The target was sex-regulated protein janus-B from the repleta group, possibly a single domain of it. Its binding site combined a helical stretch with a neighboring loop and the strands on either side.

Target sequence: MKYPQVILPLRNTLNRYCLRNYATTKRTVQNLKNYPQVKLGDGKLLYLLISIYMHGETLFSRTVVQGGRAKKHPYLYAEIREELEELGLCSKVLGGGMMNINAKSQEMTIDGKCNTFGRADHHLTKEILLGTPEYKNFKITVGK

Starting design, a 69-residue minibinder: QEVSDEELLERIREKFRELGFNFEKFYKSQGGDAKLIVNAYRVLKKYPSVLEEVKRKNRSLFILFQILQ

In silico complex, binder last:
Amino acid sequence: MKYPQVILPLRNTLNRYCLRNYATTKRTVQNLKNYPQVKLGDGKLLYLLISIYMHGETLFSRTVVQGGRAKKHPYLYAEIREELEELGLCSKVLGGGMMNINAKSQEMTIDGKCNTFGRADHHLTKEILLGTPEYKNFKITVGK
Amino acid sequence: QEVSDEELLERIREKFRELGFNFEKFYKSQGGDAKLIVNAYRVLKKYPSVLEEVKRKNRSLFILFQILQ
């Protein structure tokens, strides 16, 4: 019995026991493919640049931009990781920062860093955002 | 009727970019073999019943096909 379901590590352990059968793999690939590449709000936000993938399949990782109003970046990541684990997905934080988004004027700034995860590549984040229908027409300024 | 190998590879590359995947990492993992990738895609699209065999023999190609659906 490999990877028993009897004991689940509930205390901050990454989910390393993704079951790999035909039906699970197909469903998990769809979850990975359909996860929002960009999830942001309006106003001042923390954000994380995150690589998401099926466990053991980093060849097919996706880079996603996820923001929220959590007090600190590790709290934001805890929320995102819980959601990803329910979808059978693993993740690695590539860095963090801050955003100030004005949806009315279609402007935003991206700057700052996360003390825990380091500074995200904000130019990559801008490139990702400009590739989406929601933000393709935004004036996006990368700060320090 | 049939799209050229080069055009089909570019469509696959563009789909990966749109979804946020790294096509070049996958491409290198297959030895940079454009013909392998394109031929596998054509076979799987024309004969979906071979998907089970592909899964058993080349998990990376199986995942590629699932992404491109």
């Amino acid at each position: 019995m490999k990877y028993p379901q009897v004991i689940l590590p509930l205390r901050n352990t990454l989910n390393r026991y993704c079951l790999r059968n035909y039906a699970t793999t197909k469903r998990t690939v769809q979850n990975l493919k359909n996860y929002p590449q960009v999830k942001l709000g309006d106003g001042k936000l923390l954000y994380l640049l995150i690589s998401i993938y099926m466990h053991g399949e980093t060849l097919f990782s996706r880079t996603v931009v996820q923001g929220g109003r959590a007090k600190k970046h590790p709290y934001l990541y805890a929320e995102i990781r819980e959601e990803l684990e329910e979808l059978g997905l693993c993740s690695k934080v590539l860095g963090g920062g801050m955003m100030n988004i004005n949806a009315k004027s279609q402007e935003m700034t991206i700057d700052g860093k996360c003390n825990t995860f380091g500074r995200a590549d904000h130019h990559l984040t801008k490139e990702i955002l400009l590739g989406t229908p929601e933000y393709k027409n935004f004036k996006i300024t990368v700060g320090k | 009727q049939e799209v050229s190998d080069e055009e089909l590879l570019e469509r696959i590359r563009e789909k990966f970019r749109e979804l946020g995947f790294n096509f070049e990492k996958f491409y290198k993992s297959q030895g940079g073999d454009a013909k392998l990738i394109v031929n596998a895609y054509r076979v799987l699209k024309k004969y979906p019943s071979v998907l089970e065999e592909v899964k058993r023999k080349n998990r990376s190609l199986f995942i590629l096909f699932q992404i491109l659906q």

All structures and effects described here were computed by prediction, and none was measured. Each variant carried substitutions in the binder and was compared with the incumbent, the best design up to that point.

F21→D/R59→H had a strongly unfavorable predicted effect on binding. Binder loop residue F21 had nestled against target L32, F60, S61 and R62, while R59 had hydrogen-bonded to target T25 and formed a salt bridge with E57. The variant could not be placed reliably on the target. Putting a charge in a largely nonpolar patch was probably costly, but the two substitutions were not separated.

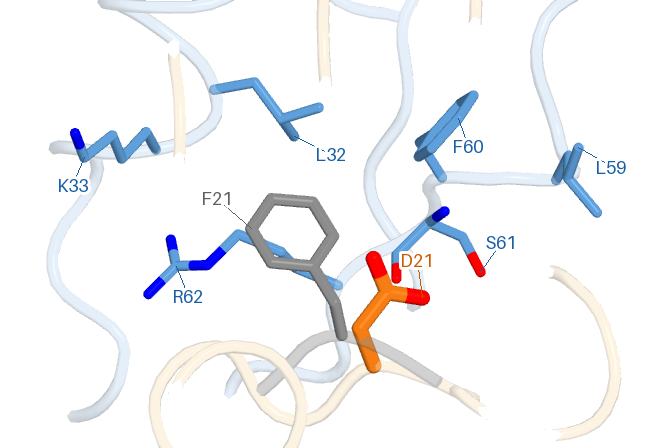
F21→D overlaid on the earlier pose near target L32, F60, S61 and R62, with the old side chain gray, the new one orange and target residues blue. Only one of the repeated predictions is pictured each time, with dashes for its possible hydrogen bonds; the description keeps to bonds found in a majority of the models.

Q66→E left the design a stronger predicted binder, and it became the incumbent. In the last helix, glutamate kept glutamine's packing against target K26 and V29 and its backbone hydrogen bond to Q30. A negative charge plausibly suited the nearby lysine, although no salt bridge appeared in this model. Binder K55 and Q69 lost contacts with target Y22 and K33, respectively.

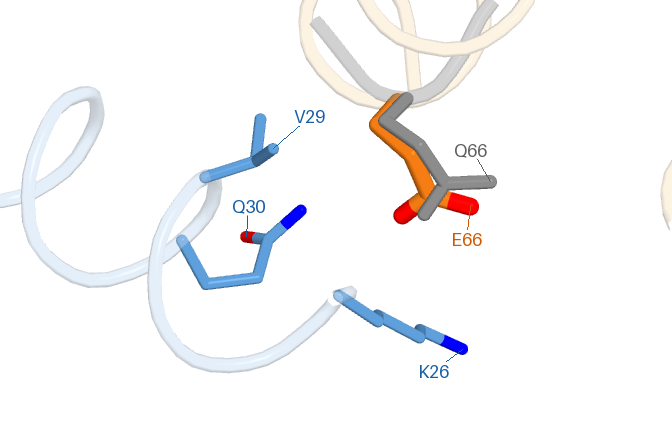
Q66→E beside target K26, V29 and Q30.

Judged against the incumbent, K55→F conferred greatly improved predicted binding and was kept. The lysine, in the fourth helix, had only grazed target T24, whereas phenylalanine lay against N21, Y22 and T25. Binder E52 and F62 also came to rest on target Y22, and binder E66 formed a salt bridge with K26. The ring seemed to anchor a broader patch on the target helix.

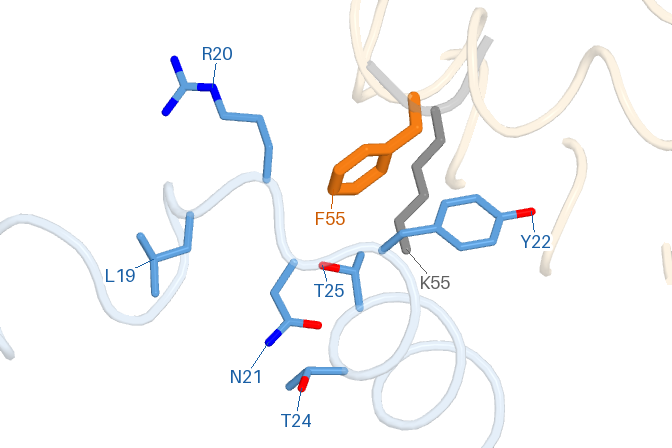
K55→F with target N21, Y22, T24 and T25.

For F55→N, the computed effect on binding was unfavorable. Asparagine reached only target Y22, and binder E66 lost its salt bridge with K26 and its side-chain hydrogen bond to Q30. Binder R59 gained contact with target T25, but this apparently could not replace the ring's broad surface.

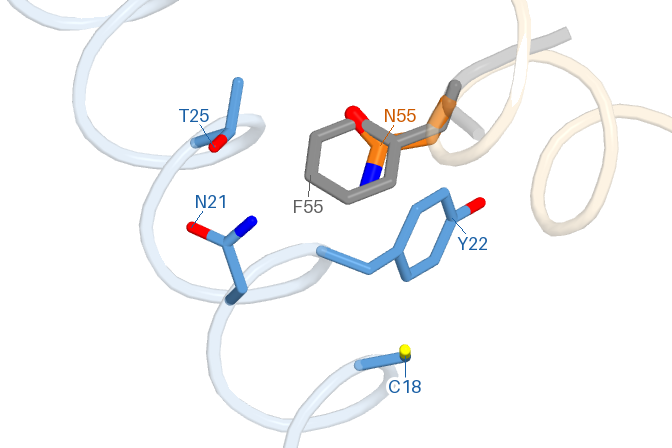
F55→N near target N21, Y22 and T25, with the old binder overlaid on the new pose.

E66→L had an unfavorable predicted effect. Leucine still lay against target K26 and V29 but gave up the salt bridge with K26 and the hydrogen bonding to Q30. Packing alone seemed insufficient here.

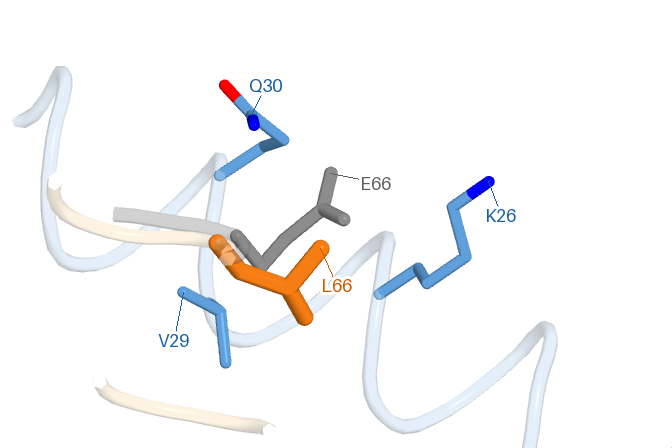
E66→L beside target K26, V29 and Q30.

R59→S left the design an about equally good binder in the prediction, so the incumbent stayed. Arginine, in the last helix, had paired with target E57, while serine made no lasting contact. The salt bridge apparently added little, as is common for ion pairs exposed to water.

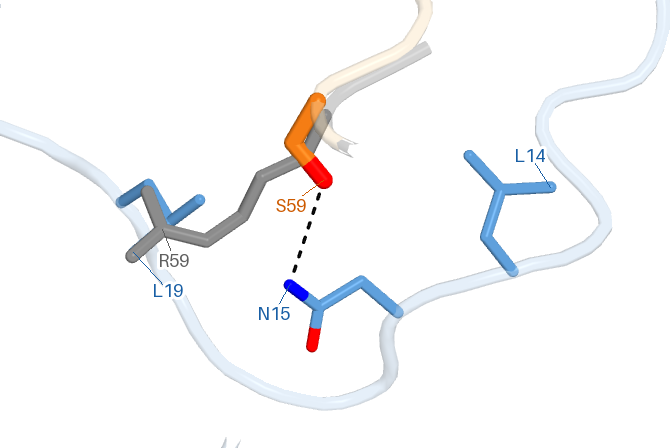
R59→S with target L14, N15 and L19, with the old binder overlaid on the new pose.

Relative to the incumbent, S29→A conferred essentially no change in predicted binding and was not kept. Both small side chains rested on target L59 from the binder's second helix, suggesting that the hydroxyl was dispensable.

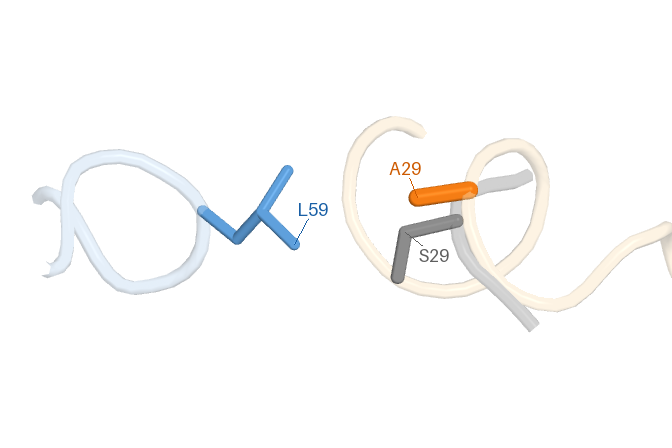
S29→A beside target L59, with the old binder overlaid on the new pose.

For I63→W, the modelled effect on binding was strongly unfavorable. Isoleucine, in the last helix, had fitted among target V29, M54, E57 and F60. Tryptophan kept these neighbors, reached T25 and hydrogen-bonded to E57, but binder R59 lost its salt bridge and binder S60 its packing on target F60. The bulky ring probably disturbed the surrounding fit despite its added contacts.

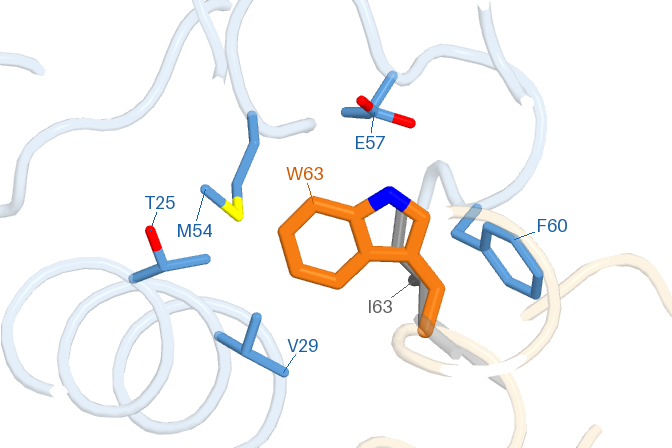
I63→W among target T25, V29, M54, E57 and F60, with the old binder overlaid on the new pose.

R59→K/L68→I was predicted to be roughly neutral for binding and was set aside. Lysine preserved the salt bridge with target E57. Near the binder's end, L68 had only brushed target K33 and isoleucine made no persistent contact, while binder Q69 regained a backbone hydrogen bond to K33. Both positions appeared to tolerate conservative changes.

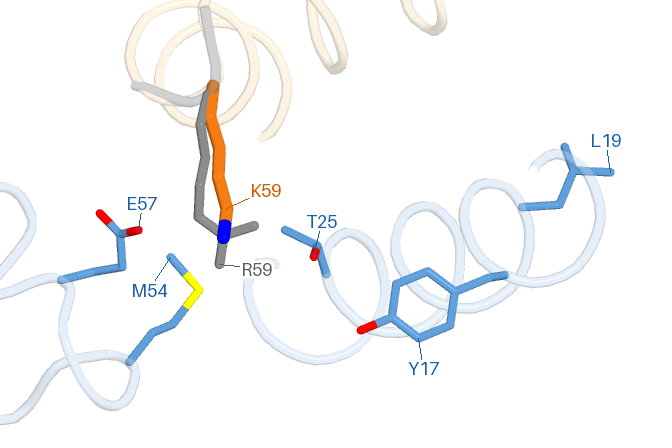
R59→K near target T25, M54 and E57.

I63→L/Q69→Y left the design a much weaker predicted binder. Leucine kept target M54, E57 and F60 but lost V29, and binder S60 again lost its packing on target F60. The terminal tyrosine, like the glutamine before it, scarcely met the target. Leucine's different branching was the likelier cause, although it was not tested alone.

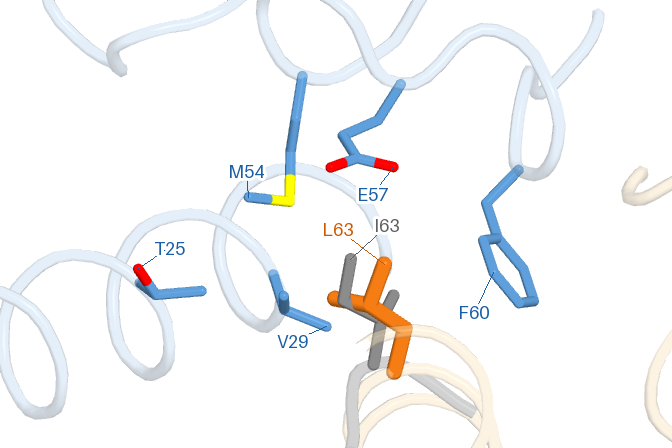
I63→L among target V29, M54, E57 and F60.

Judged against the incumbent, I63→K/I67→L conferred greatly diminished predicted binding. Both isoleucines had packed against target F60, and binder I67 had also made a backbone hydrogen bond to target K33. No dependable pose emerged for the variant. A charge in the mostly hydrophobic pocket around binder position 63 could explain this, but I67→L may have contributed.

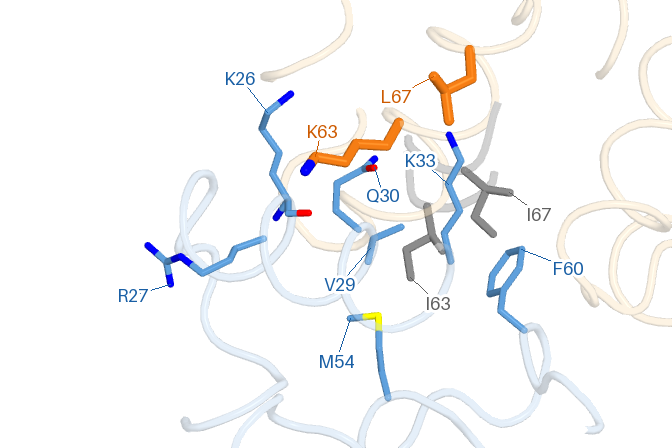
I63→K/I67→L overlaid on the earlier pose near target V29, K33, M54 and F60.

For L19→V, the expected effect on binding was unfavorable. At the end of the first helix, valine retained leucine's packing on target K33 and its backbone hydrogen bond to R62. However, the pose shifted, bringing binder K15 near the like charge of target K33, and binder L36 and V43 onto target V6 and P4. The shift and repulsion may have outweighed the new packing.

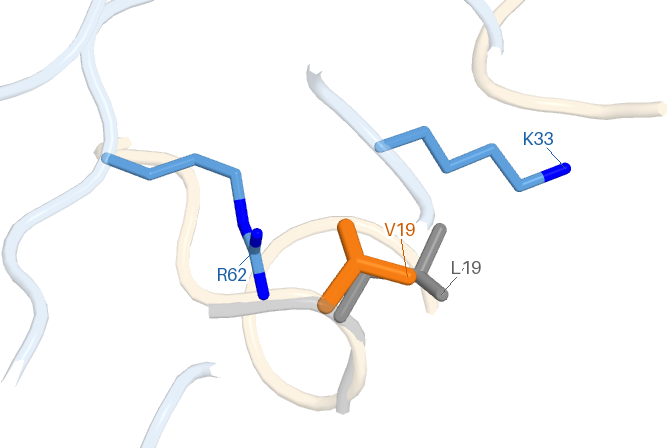
L19→V near target K33 and R62, with the old binder overlaid on the new pose.

N22→G/V54→T had a favorable predicted effect and became the incumbent. Binder loop residue N22 had only skimmed target L59 and S61, whereas glycine formed a backbone-to-backbone hydrogen bond with S61. Neither residue at binder position 54, in the fourth helix, held a contact. Glycine's flexibility may have let the loop meet the target backbone, though the gain belonged to the pair.

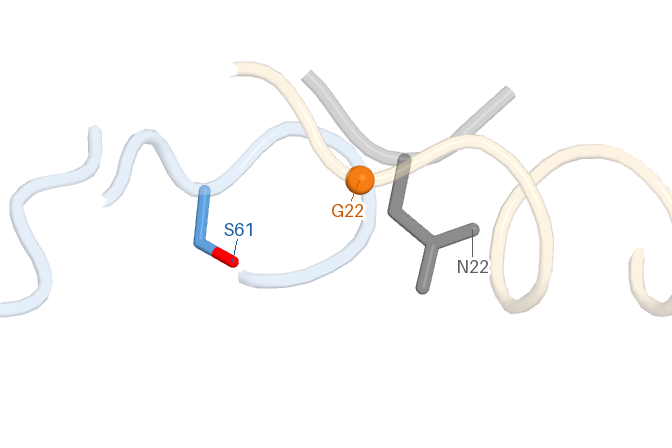
N22→G beside target S61.

E66→Y left the design a weaker predicted binder. Tyrosine covered target K26, V29 and Q30 but lost glutamate's salt bridge and hydrogen bonds, and binder L19 lost its packing on target K33. With the glutamine and leucine results, this suggested that negative charge mattered more here than bulk.

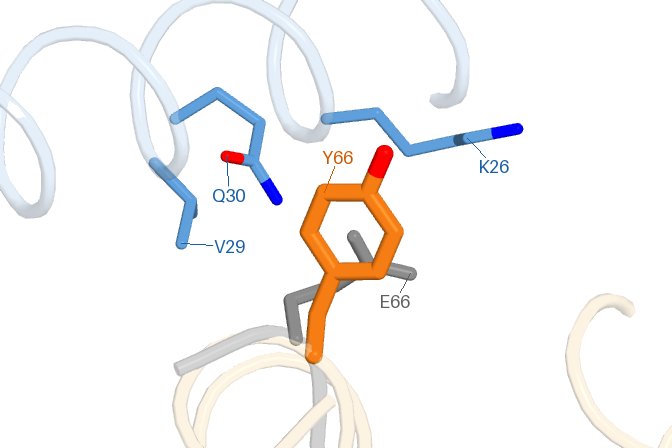
E66→Y beside target K26, V29 and Q30.

Compared with the incumbent, Y47→V/L64→M conferred improved predicted binding and was carried forward. Binder loop position 47 had no consistent target contact before or after, and position 64, in the last helix, only grazed target F60 with either side chain. The contacts did not explain the gain.

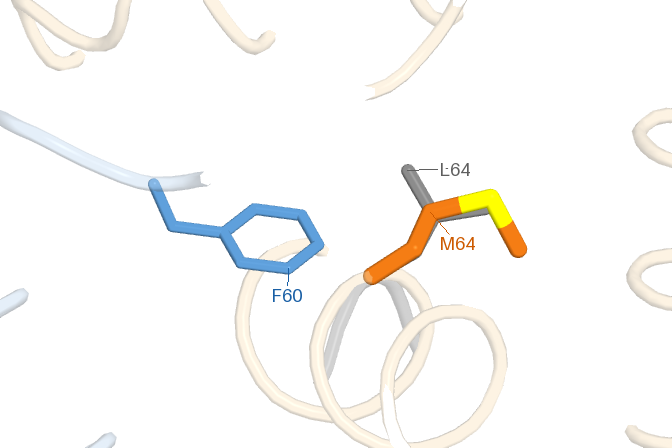
L64→M near target F60.

For F55→K, the computed effect on binding was unfavorable. Restoring lysine traded the packing on target N21, Y22 and T25 for a hydrogen bond to the T24 backbone, and binder F62 lost contact with target Y22. The ring again appeared to support its neighbors.

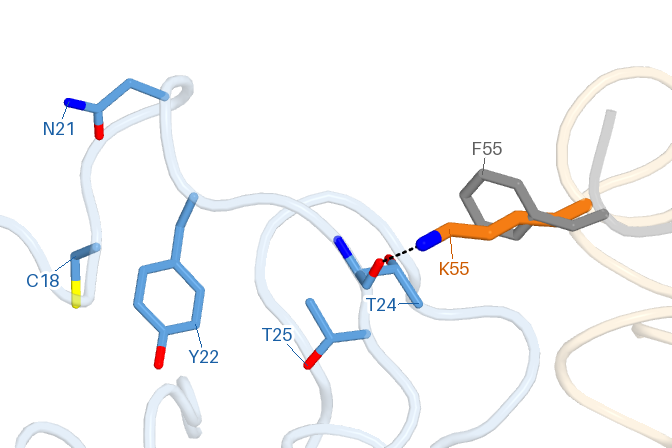
F55→K near target N21, Y22, T24 and T25.

The best design overall carried N22→G/Y47→V/V54→T/K55→F/L64→M/Q66→E. It was predicted to bind far better than the start, with a confidently modelled interface.

Final sequence: QEVSDEELLERIREKFRELGFGFEKFYKSQGGDAKLIVNAYRVLKKVPSVLEETFRKNRSLFIMFEILQ

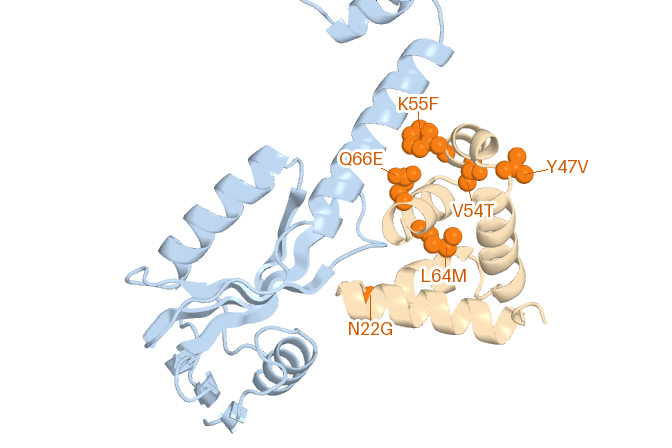
The final complex, with the target pale blue, the binder pale orange and side chains that differ from the start as orange spheres.

The predictions favored a binder that surrounded target F60 with nonpolar side chains, here F16, F21, F26, I63 and I67. Isoleucine was preferred at binder position 63, where it spanned target V29, M54 and F60. Along the target helix, they favored phenylalanine at binder position 55, joining F62 against target Y22 and T25, and glutamate at 66 beside target K26, although that salt bridge was absent from the final model. Binder L19, G20 and G22 made backbone hydrogen bonds to target R62, T63 and S61, respectively. Binder position 29 accepted either small residue tried, and 59 needed no charge.

The predictions argued against tryptophan at binder position 63, asparagine or lysine at 55, uncharged residues at 66 and valine at 19. Leucine or lysine at 63 and aspartate at 21 also looked best avoided, though these were tried only alongside other substitutions.